User: The target is a DUF3783 domain-containing protein from Eubacteriales: MGMLLAYELEKGTERELKDLAAALGHQVKIVGSSNYGDPLGYVAGIAGFKKSGIRDTEGKLGSEMLVFCGLDREAMDLLLAGLRERKLQIPLKAVITPHNIQWTSRMLYQELKKEHETMTAMKKSPL

The starting binder is a nanobody: QVQLQESGGGLVQPGGSLRLSCAASGTDIIDSALGWYRQAPGKERELVASIWDDDDQNYAESVEGRFTISRDNVKNTLYLQMNSLKPEDTAMYYCRDFLFQSWGQGTQVTVSS

Where do they meet?

Reply: Numbering each chain sequentially, the binder's CDR3 lies against target strand residues Lys93 to Val95 and nearby Phe68, Met76 and Leu80. CDR2 covers the target helix around Met119 and the following loop, while CDR1 pairs with target Arg73 and Arg84. All structures and binding changes here are computed predictions, not measurements.

User: Binder Ala33 grazes target Met119, and binder Phe100 rests on target Met76 and Val95. Up, down, or flat: binding after Ala33Ser + Phe100Pro?

Reply: Down sharply, in the prediction. No reliable pose emerges. Proline may distort CDR3 beside the target strand, though its effect cannot be separated from the serine's.

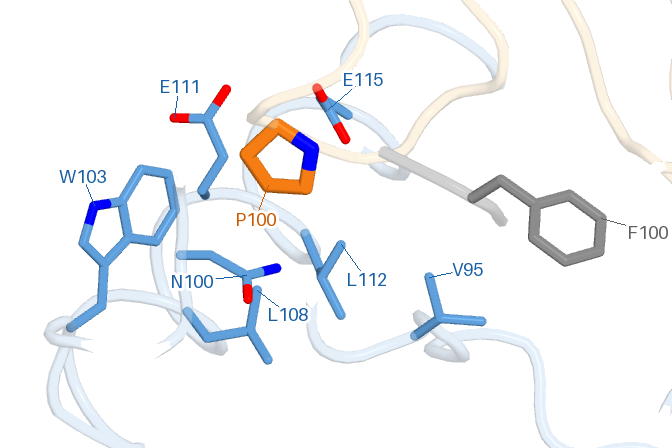
Phe100Pro overlaid on the earlier pose, with the old side chain gray, the new one orange and target residues, including Val95, Leu108 and Leu112, blue. These views use one predicted model apiece and draw its polar contacts as dashes; the text counts only contacts that most of the models share.

User: Binder Tyr59 makes a backbone hydrogen bond with target Lys123 and touches Ser125, while binder Phe98 lies against target Glu115 and Met119. Verdict on Tyr59Phe + Phe98Tyr?

Reply: Neutral, as predicted, so the start remains the running best. Both rings keep their contacts, as might be expected when only hydroxyls change. Neighboring CDR3 residues lose contact with target Met76, Leu80 and, in binder Gln101's case, Ala94.

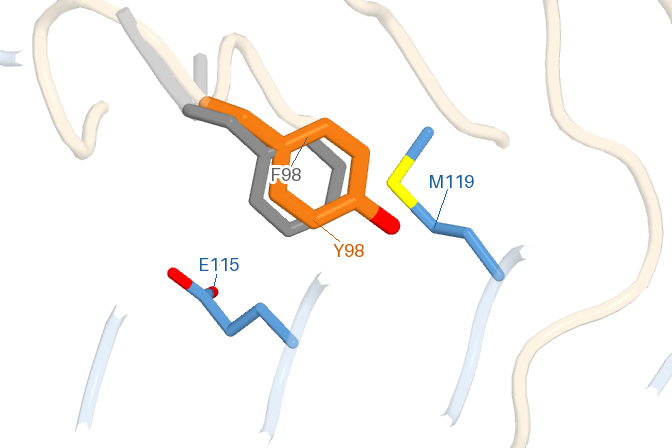
Phe98Tyr beside target Glu115 and Met119.

User: Binder Gly26 grazes target Arg73. Binder Leu99 nestles among target Phe68, Met76, Leu80, Lys93 and Ala94, its backbone bonded to Val95's. Assume Gly26Val + Leu99Asp were introduced. Is binding predicted to drop?

Reply: Yes, predicted to drop steeply. The binder finds no convincing position. A likely cause is the cost of burying a charged aspartate in a mostly hydrophobic pocket.

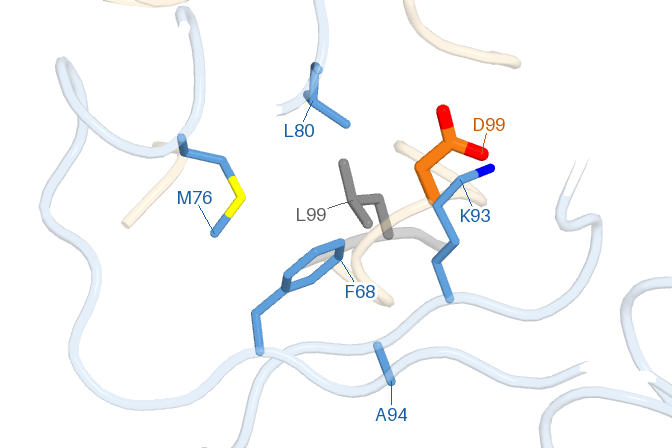
Leu99Asp among target Phe68, Met76 and Leu80.

User: Binder Gln57 brushes target Lys123 to Ser125, and binder Phe98 contacts target Glu115 and Met119. If the binder carried Gln57Thr + Phe98Tyr, would binding get stronger?

Reply: Yes, it is predicted to strengthen, and this mutant becomes the running best. Tyr98 keeps the same partners, while Thr57 has no lasting target contact. Phe98Tyr also appears in the neutral pair, which hints that the threonine matters, but the contacts don't explain the gain.

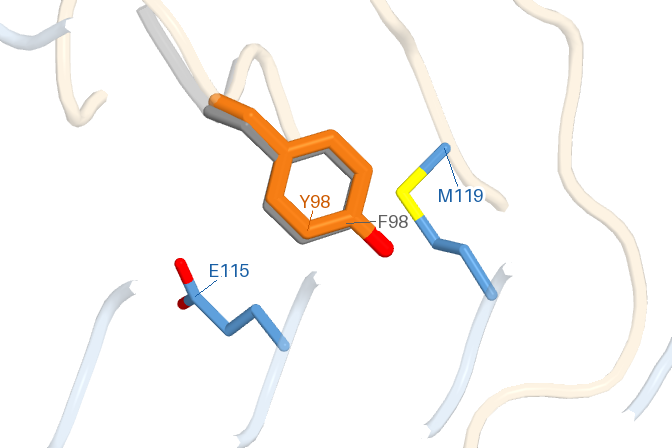
Phe98Tyr with target Glu115 and Met119.

User: Binder Asn58 now touches target Met122 and Lys123, hydrogen bonding to the Met122 backbone. Binder Leu99 still fills its pocket. Up, down, or flat: binding after Asn58Tyr + Leu99Asp?

Reply: Far down, by prediction, with no dependable pose. Aspartate at binder position 99 fares badly with a different companion, strengthening the suspicion that the pocket rejects charge.

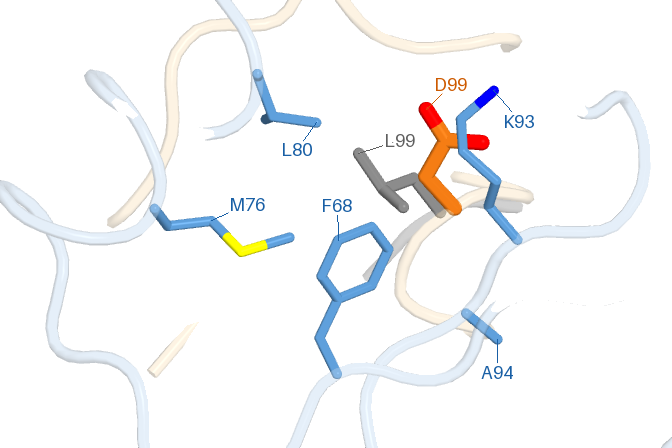
Leu99Asp overlaid on the earlier pose, near target Phe68, Met76 and Lys93.

User: Starting from those same loop and pocket contacts, what is the verdict on Asn58Asp + Leu99Phe?

Reply: Strongly detrimental to predicted binding. The model cannot place the binder with confidence. Phenylalanine is hydrophobic, but its rigid ring may be too bulky for the pocket, and the aspartate may add a penalty of its own.

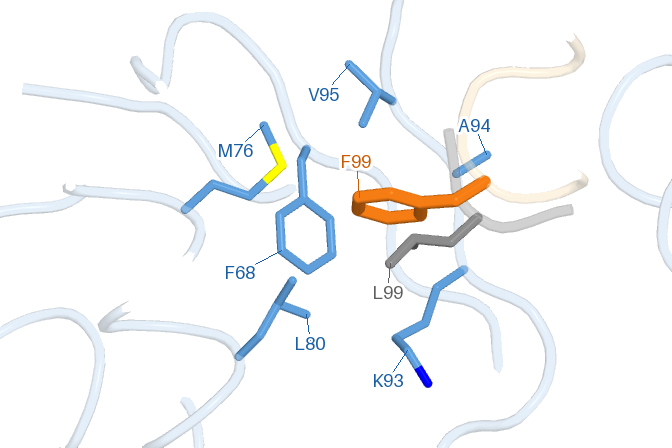
Leu99Phe among target Phe68, Met76 and Val95.

User: Binder Tyr59 now only brushes target Met122, and binder Leu99 sits against target Phe68, Met76, Leu80 and Lys93. Assume Tyr59Asp + Leu99Ala were introduced. Is binding predicted to drop?

Reply: Yes, predicted to drop a long way, leaving no trustworthy pose. Alanine probably underfills the pocket, although an aromatic ring is lost at binder position 59 too.

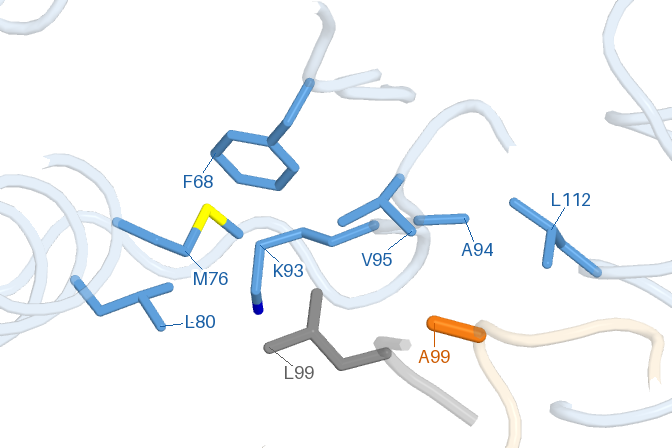
Leu99Ala overlaid on the earlier pose, near target Phe68, Met76 and Leu80.

User: Binder Asp31 touches target Leu80 and forms a salt bridge with Arg84. Binder Arg96 forms another with target Glu115. If the binder carried Asp31Tyr + Arg96Ile, would binding get stronger?

Reply: No, it is predicted to weaken greatly instead. No clear binding mode remains. Both mutations remove a charge that complements the target, suggesting that at least one of these bridges matters.

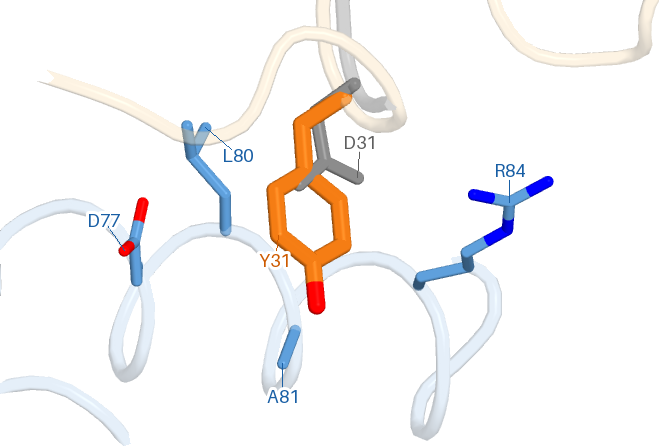
Asp31Tyr near target Leu80 and Arg84.

User: Binder Gly26 skims target Arg73, and binder Tyr98 leans on target Glu115 and Met119. Verdict on Gly26Ser + Tyr98Trp?

Reply: Detrimental, in the prediction, and the pose is uncertain. Phenylalanine and tyrosine both fit against this target helix, so tryptophan may be too large, though losing the flexible glycine could also count.

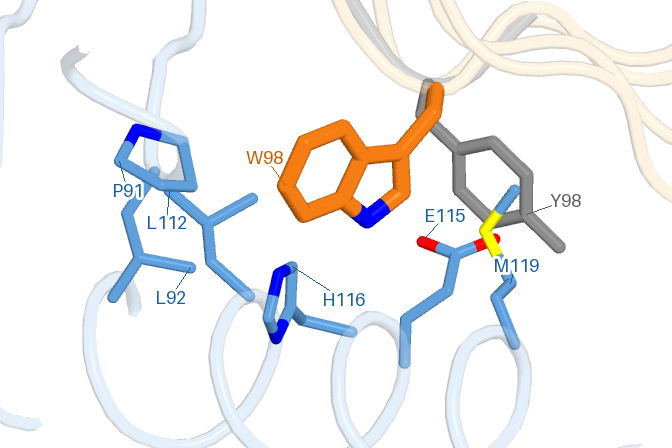
Tyr98Trp near target Glu115, His116 and Met119.

User: Binder Ala33 lightly touches target Met119, and binder Leu99 occupies the pocket by target Phe68. Assume Ala33Phe + Leu99Phe were introduced. Is binding predicted to drop?

Reply: Yes, predicted to drop heavily. Without a credible complex, crowding is only an inference, but both mutations add bulk, and the other Leu99Phe mutant fares similarly.

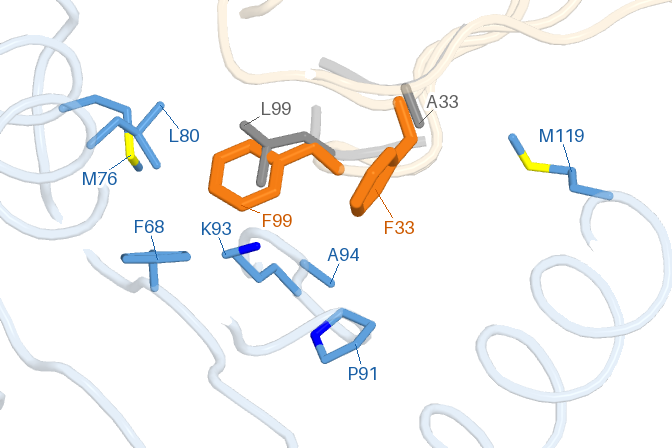
Leu99Phe and Ala33Phe with target Phe68, Met76 and Met119.

User: Binder Thr27 grazes target Arg73 and Asp77, while binder Phe100 contacts target Met76 and Val95. Up, down, or flat: binding after Thr27Ile + Phe100Pro?

Reply: Down by a large predicted margin, again with no settled pose. Proline restricts the backbone and lacks an amide hydrogen, which could upset the adjacent pairing of binder Leu99 with target Val95.

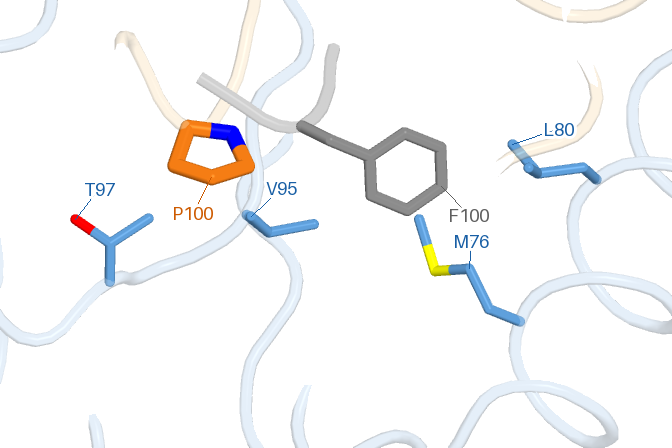
Phe100Pro overlaid on the earlier pose, near target Met76, Val95 and Thr97.

User: Binder Thr27 has those same faint contacts, and binder Asn58 bonds to the target Met122 backbone. If the binder carried Thr27Phe + Asn58Val, would binding get stronger?

Reply: No, it is expected to weaken instead. Phe27 hardly reaches target Arg73, and Val58, whose side chain cannot hydrogen bond, meets target Thr118 and Met119 in a shifted pose. Binder Asp53 gains a salt bridge to target Lys93, and binder Leu99 gains packing against target Val95. Some packing on target Leu80, Arg84 and Met119 is lost, however, which may outweigh those gains.

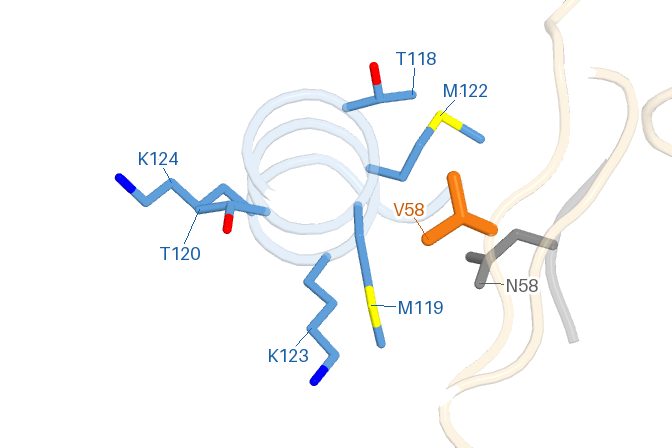
Asn58Val near target Thr118, Met119 and Met122.

User: Binder Asn58 lies against target Met122 and Lys123, and binder Tyr59 just reaches that methionine. Verdict on Asn58Asp + Tyr59Thr?

Reply: Detrimental to computed binding. Asp58 keeps the packing and Thr59 remains peripheral, but the hydrogen bond to target Met122 disappears. Aspartate cannot donate to a backbone carbonyl as asparagine can, a plausible reason for the loss.

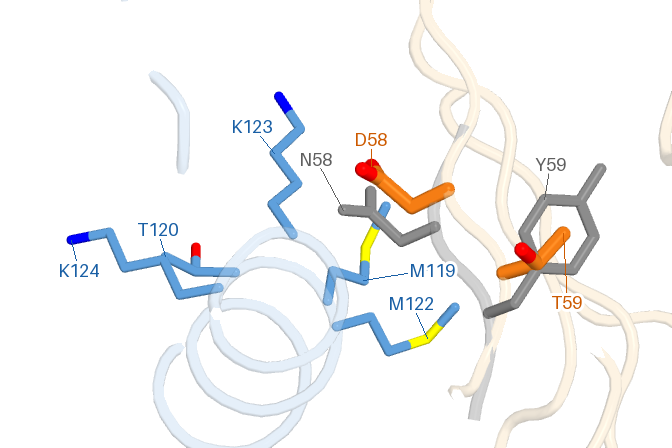
Asn58Asp and Tyr59Thr beside target Met122 and Lys123.

User: Binder Asn58 holds that same target loop, and binder Gln101 rests on target Ala94. Assume Asn58Tyr + Gln101Val were introduced. Is binding predicted to drop?

Reply: Yes, predicted to drop severely. There is no reliable structure to explain why. Tyrosine may fit poorly against the loop, or valine may disturb CDR3.

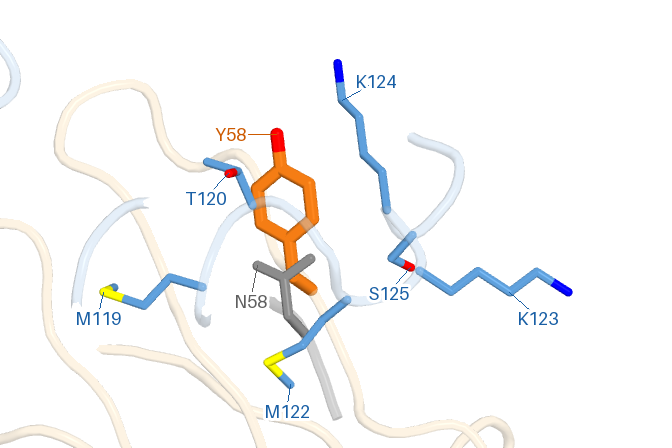
Asn58Tyr near target Met122, Lys123 and Lys124.

User: Binder Thr27 skims target Arg73 and Asp77, and binder Arg96 pairs with target Glu115. Up, down, or flat: binding after Thr27Tyr + Arg96Asn?

Reply: Steeply down, as modelled, with the binder's placement unresolved. Both mutants lacking Arg96 fare badly, pointing to its salt bridge, although neither isolates it.

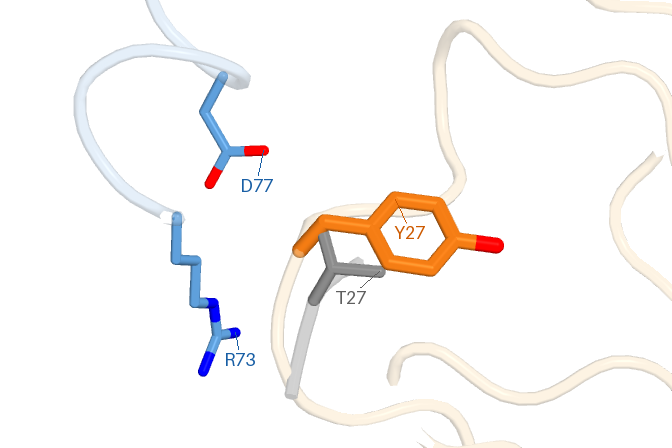
Thr27Tyr beside target Arg73 and Asp77.

User: Binder Ser50 touches target Met119, and binder Phe100 covers target Met76 and Val95. If the binder carried Ser50Arg + Phe100Leu, would binding get stronger?

Reply: No, it is predicted to be much weaker, with no convincing pose. A long, charged arginine may not fit where serine meets the methionine. The leucine's share is unknown.

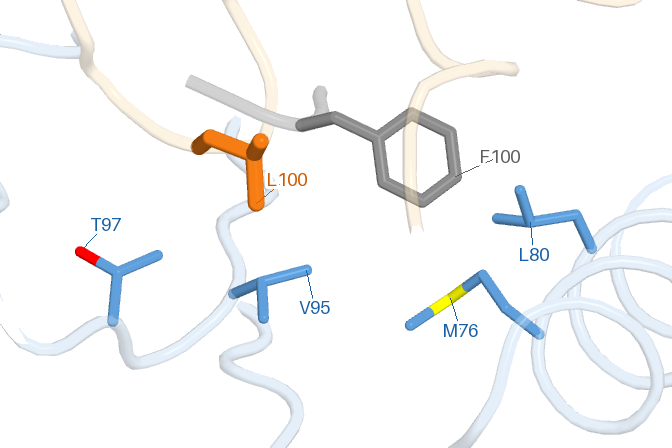
Phe100Leu near target Met76 and Val95.

User: Binder Asp28 forms a salt bridge with target Arg73 but also lies near target Asp77. Binder Asp53 has no persistent contact. Verdict on Asp28Gly + Asp53Glu?

Reply: Beneficial, in the prediction, and both mutations join the running best. Gly28 gives up the bridge and only grazes target Asp77, while Glu53 forms a salt bridge with target Lys93. Relief of like-charge repulsion, glutamate's longer reach, or both could explain the gain.

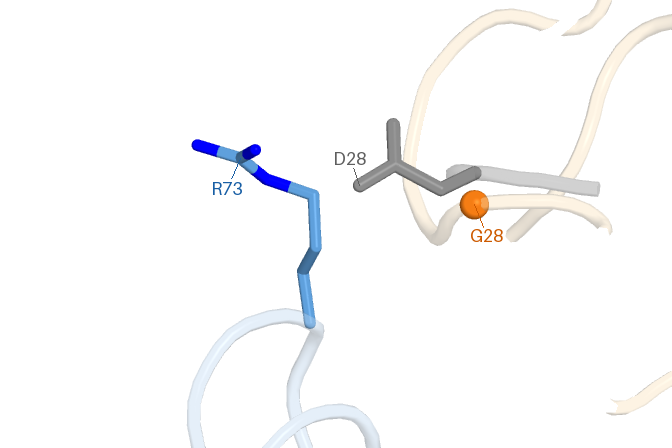
Asp28Gly beside target Arg73.

User: Binder Asn58 now contacts target Met122 and Lys123 without the hydrogen bond, and binder Phe100 still meets target Met76 and Val95. Assume Asn58Arg + Phe100Asn were introduced. Is binding predicted to drop?

Reply: No, it's predicted to rise, making this the running best. Arg58 hydrogen bonds to the backbone of target Thr120 and Met122 and lies along Met122 to Lys124. The binder's Asn100 only brushes target Val95 and Thr97. Binder Leu99 trades packing on target Leu80 for Val95, and binder Gln101 leaves target Ala94 to bond with the target's own Asn100. Arginine's reach and hydrogen bond donors probably suit the loop, and the ring at binder position 100 seems dispensable in this pairing.

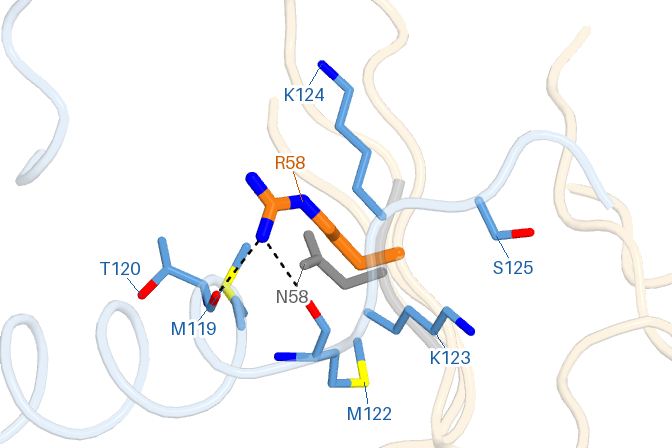
Asn58Arg with target Thr120, Met122, Lys123 and Lys124.

User: Neither Ile30 nor Ser32 of the binder touches the target consistently. Up, down, or flat: binding after Ile30Lys + Ser32Tyr?

Reply: Up by a large predicted margin, so this becomes the running best. Tyr32 settles against target Leu80, which Lys30 only skims. Binder Gln101 regains target Ala94, while binder Arg58 loses its hydrogen bond to target Met122. The tyrosine plausibly covers hydrophobic surface that binder Leu99 no longer touches, though the lysine may contribute too.

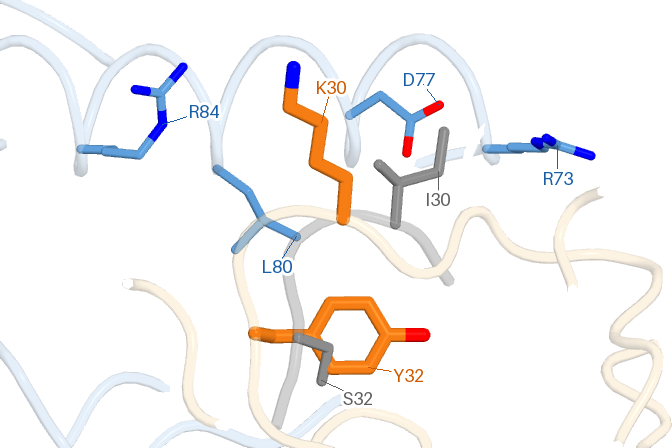
Ile30Lys and Ser32Tyr near target Asp77, Leu80 and Arg84.

User: Which design is best overall?

Reply: The one carrying Asp28Gly + Ile30Lys + Ser32Tyr + Asp53Glu + Gln57Thr + Asn58Arg + Phe98Tyr + Phe100Asn: QVQLQESGGGLVQPGGSLRLSCAASGTGIKDYALGWYRQAPGKERELVASIWEDDDTRYAESVEGRFTISRDNVKNTLYLQMNSLKPEDTAMYYCRDYLNQSWGQGTQVTVSS

Its predicted binding is far better than the start's, and its interface is modelled with confidence.

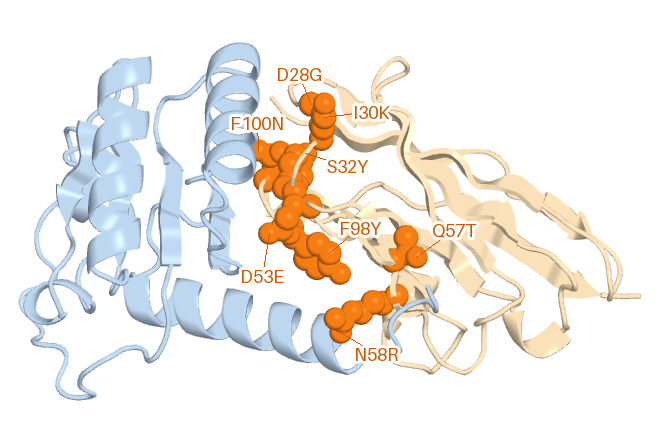
The whole final complex, with the target pale blue, the binder pale orange and side chains that differ from the start as orange spheres.

User: What does this target want from a binder?

Reply: The predictions favor leucine at binder position 99, tucked against target Phe68 and Met76 with its backbone paired to Val95. Around it they favor aromatic side chains: binder Tyr32 on target Leu80, and binder Trp52 and a tyrosine or phenylalanine at 98 on target Met119.

They also favor complementary charges, with binder Asp31, Glu53, Asp56, Glu64 and Arg96 facing target Arg84, Lys93, Lys124, Lys123 and Glu115, respectively. The target loop appears to suit a hydrogen bond donor such as arginine at binder position 58, flanked by backbone bonds from 57 and 59.

Because the mutations come in pairs, individual blame is inferred. Still, the predictions argue against charge, extra bulk or a small side chain at binder position 99, proline at 100, and losing Arg96. They also discourage aspartate, valine or tyrosine at 58 and, more tentatively, oversized residues at 33, 50 or 98.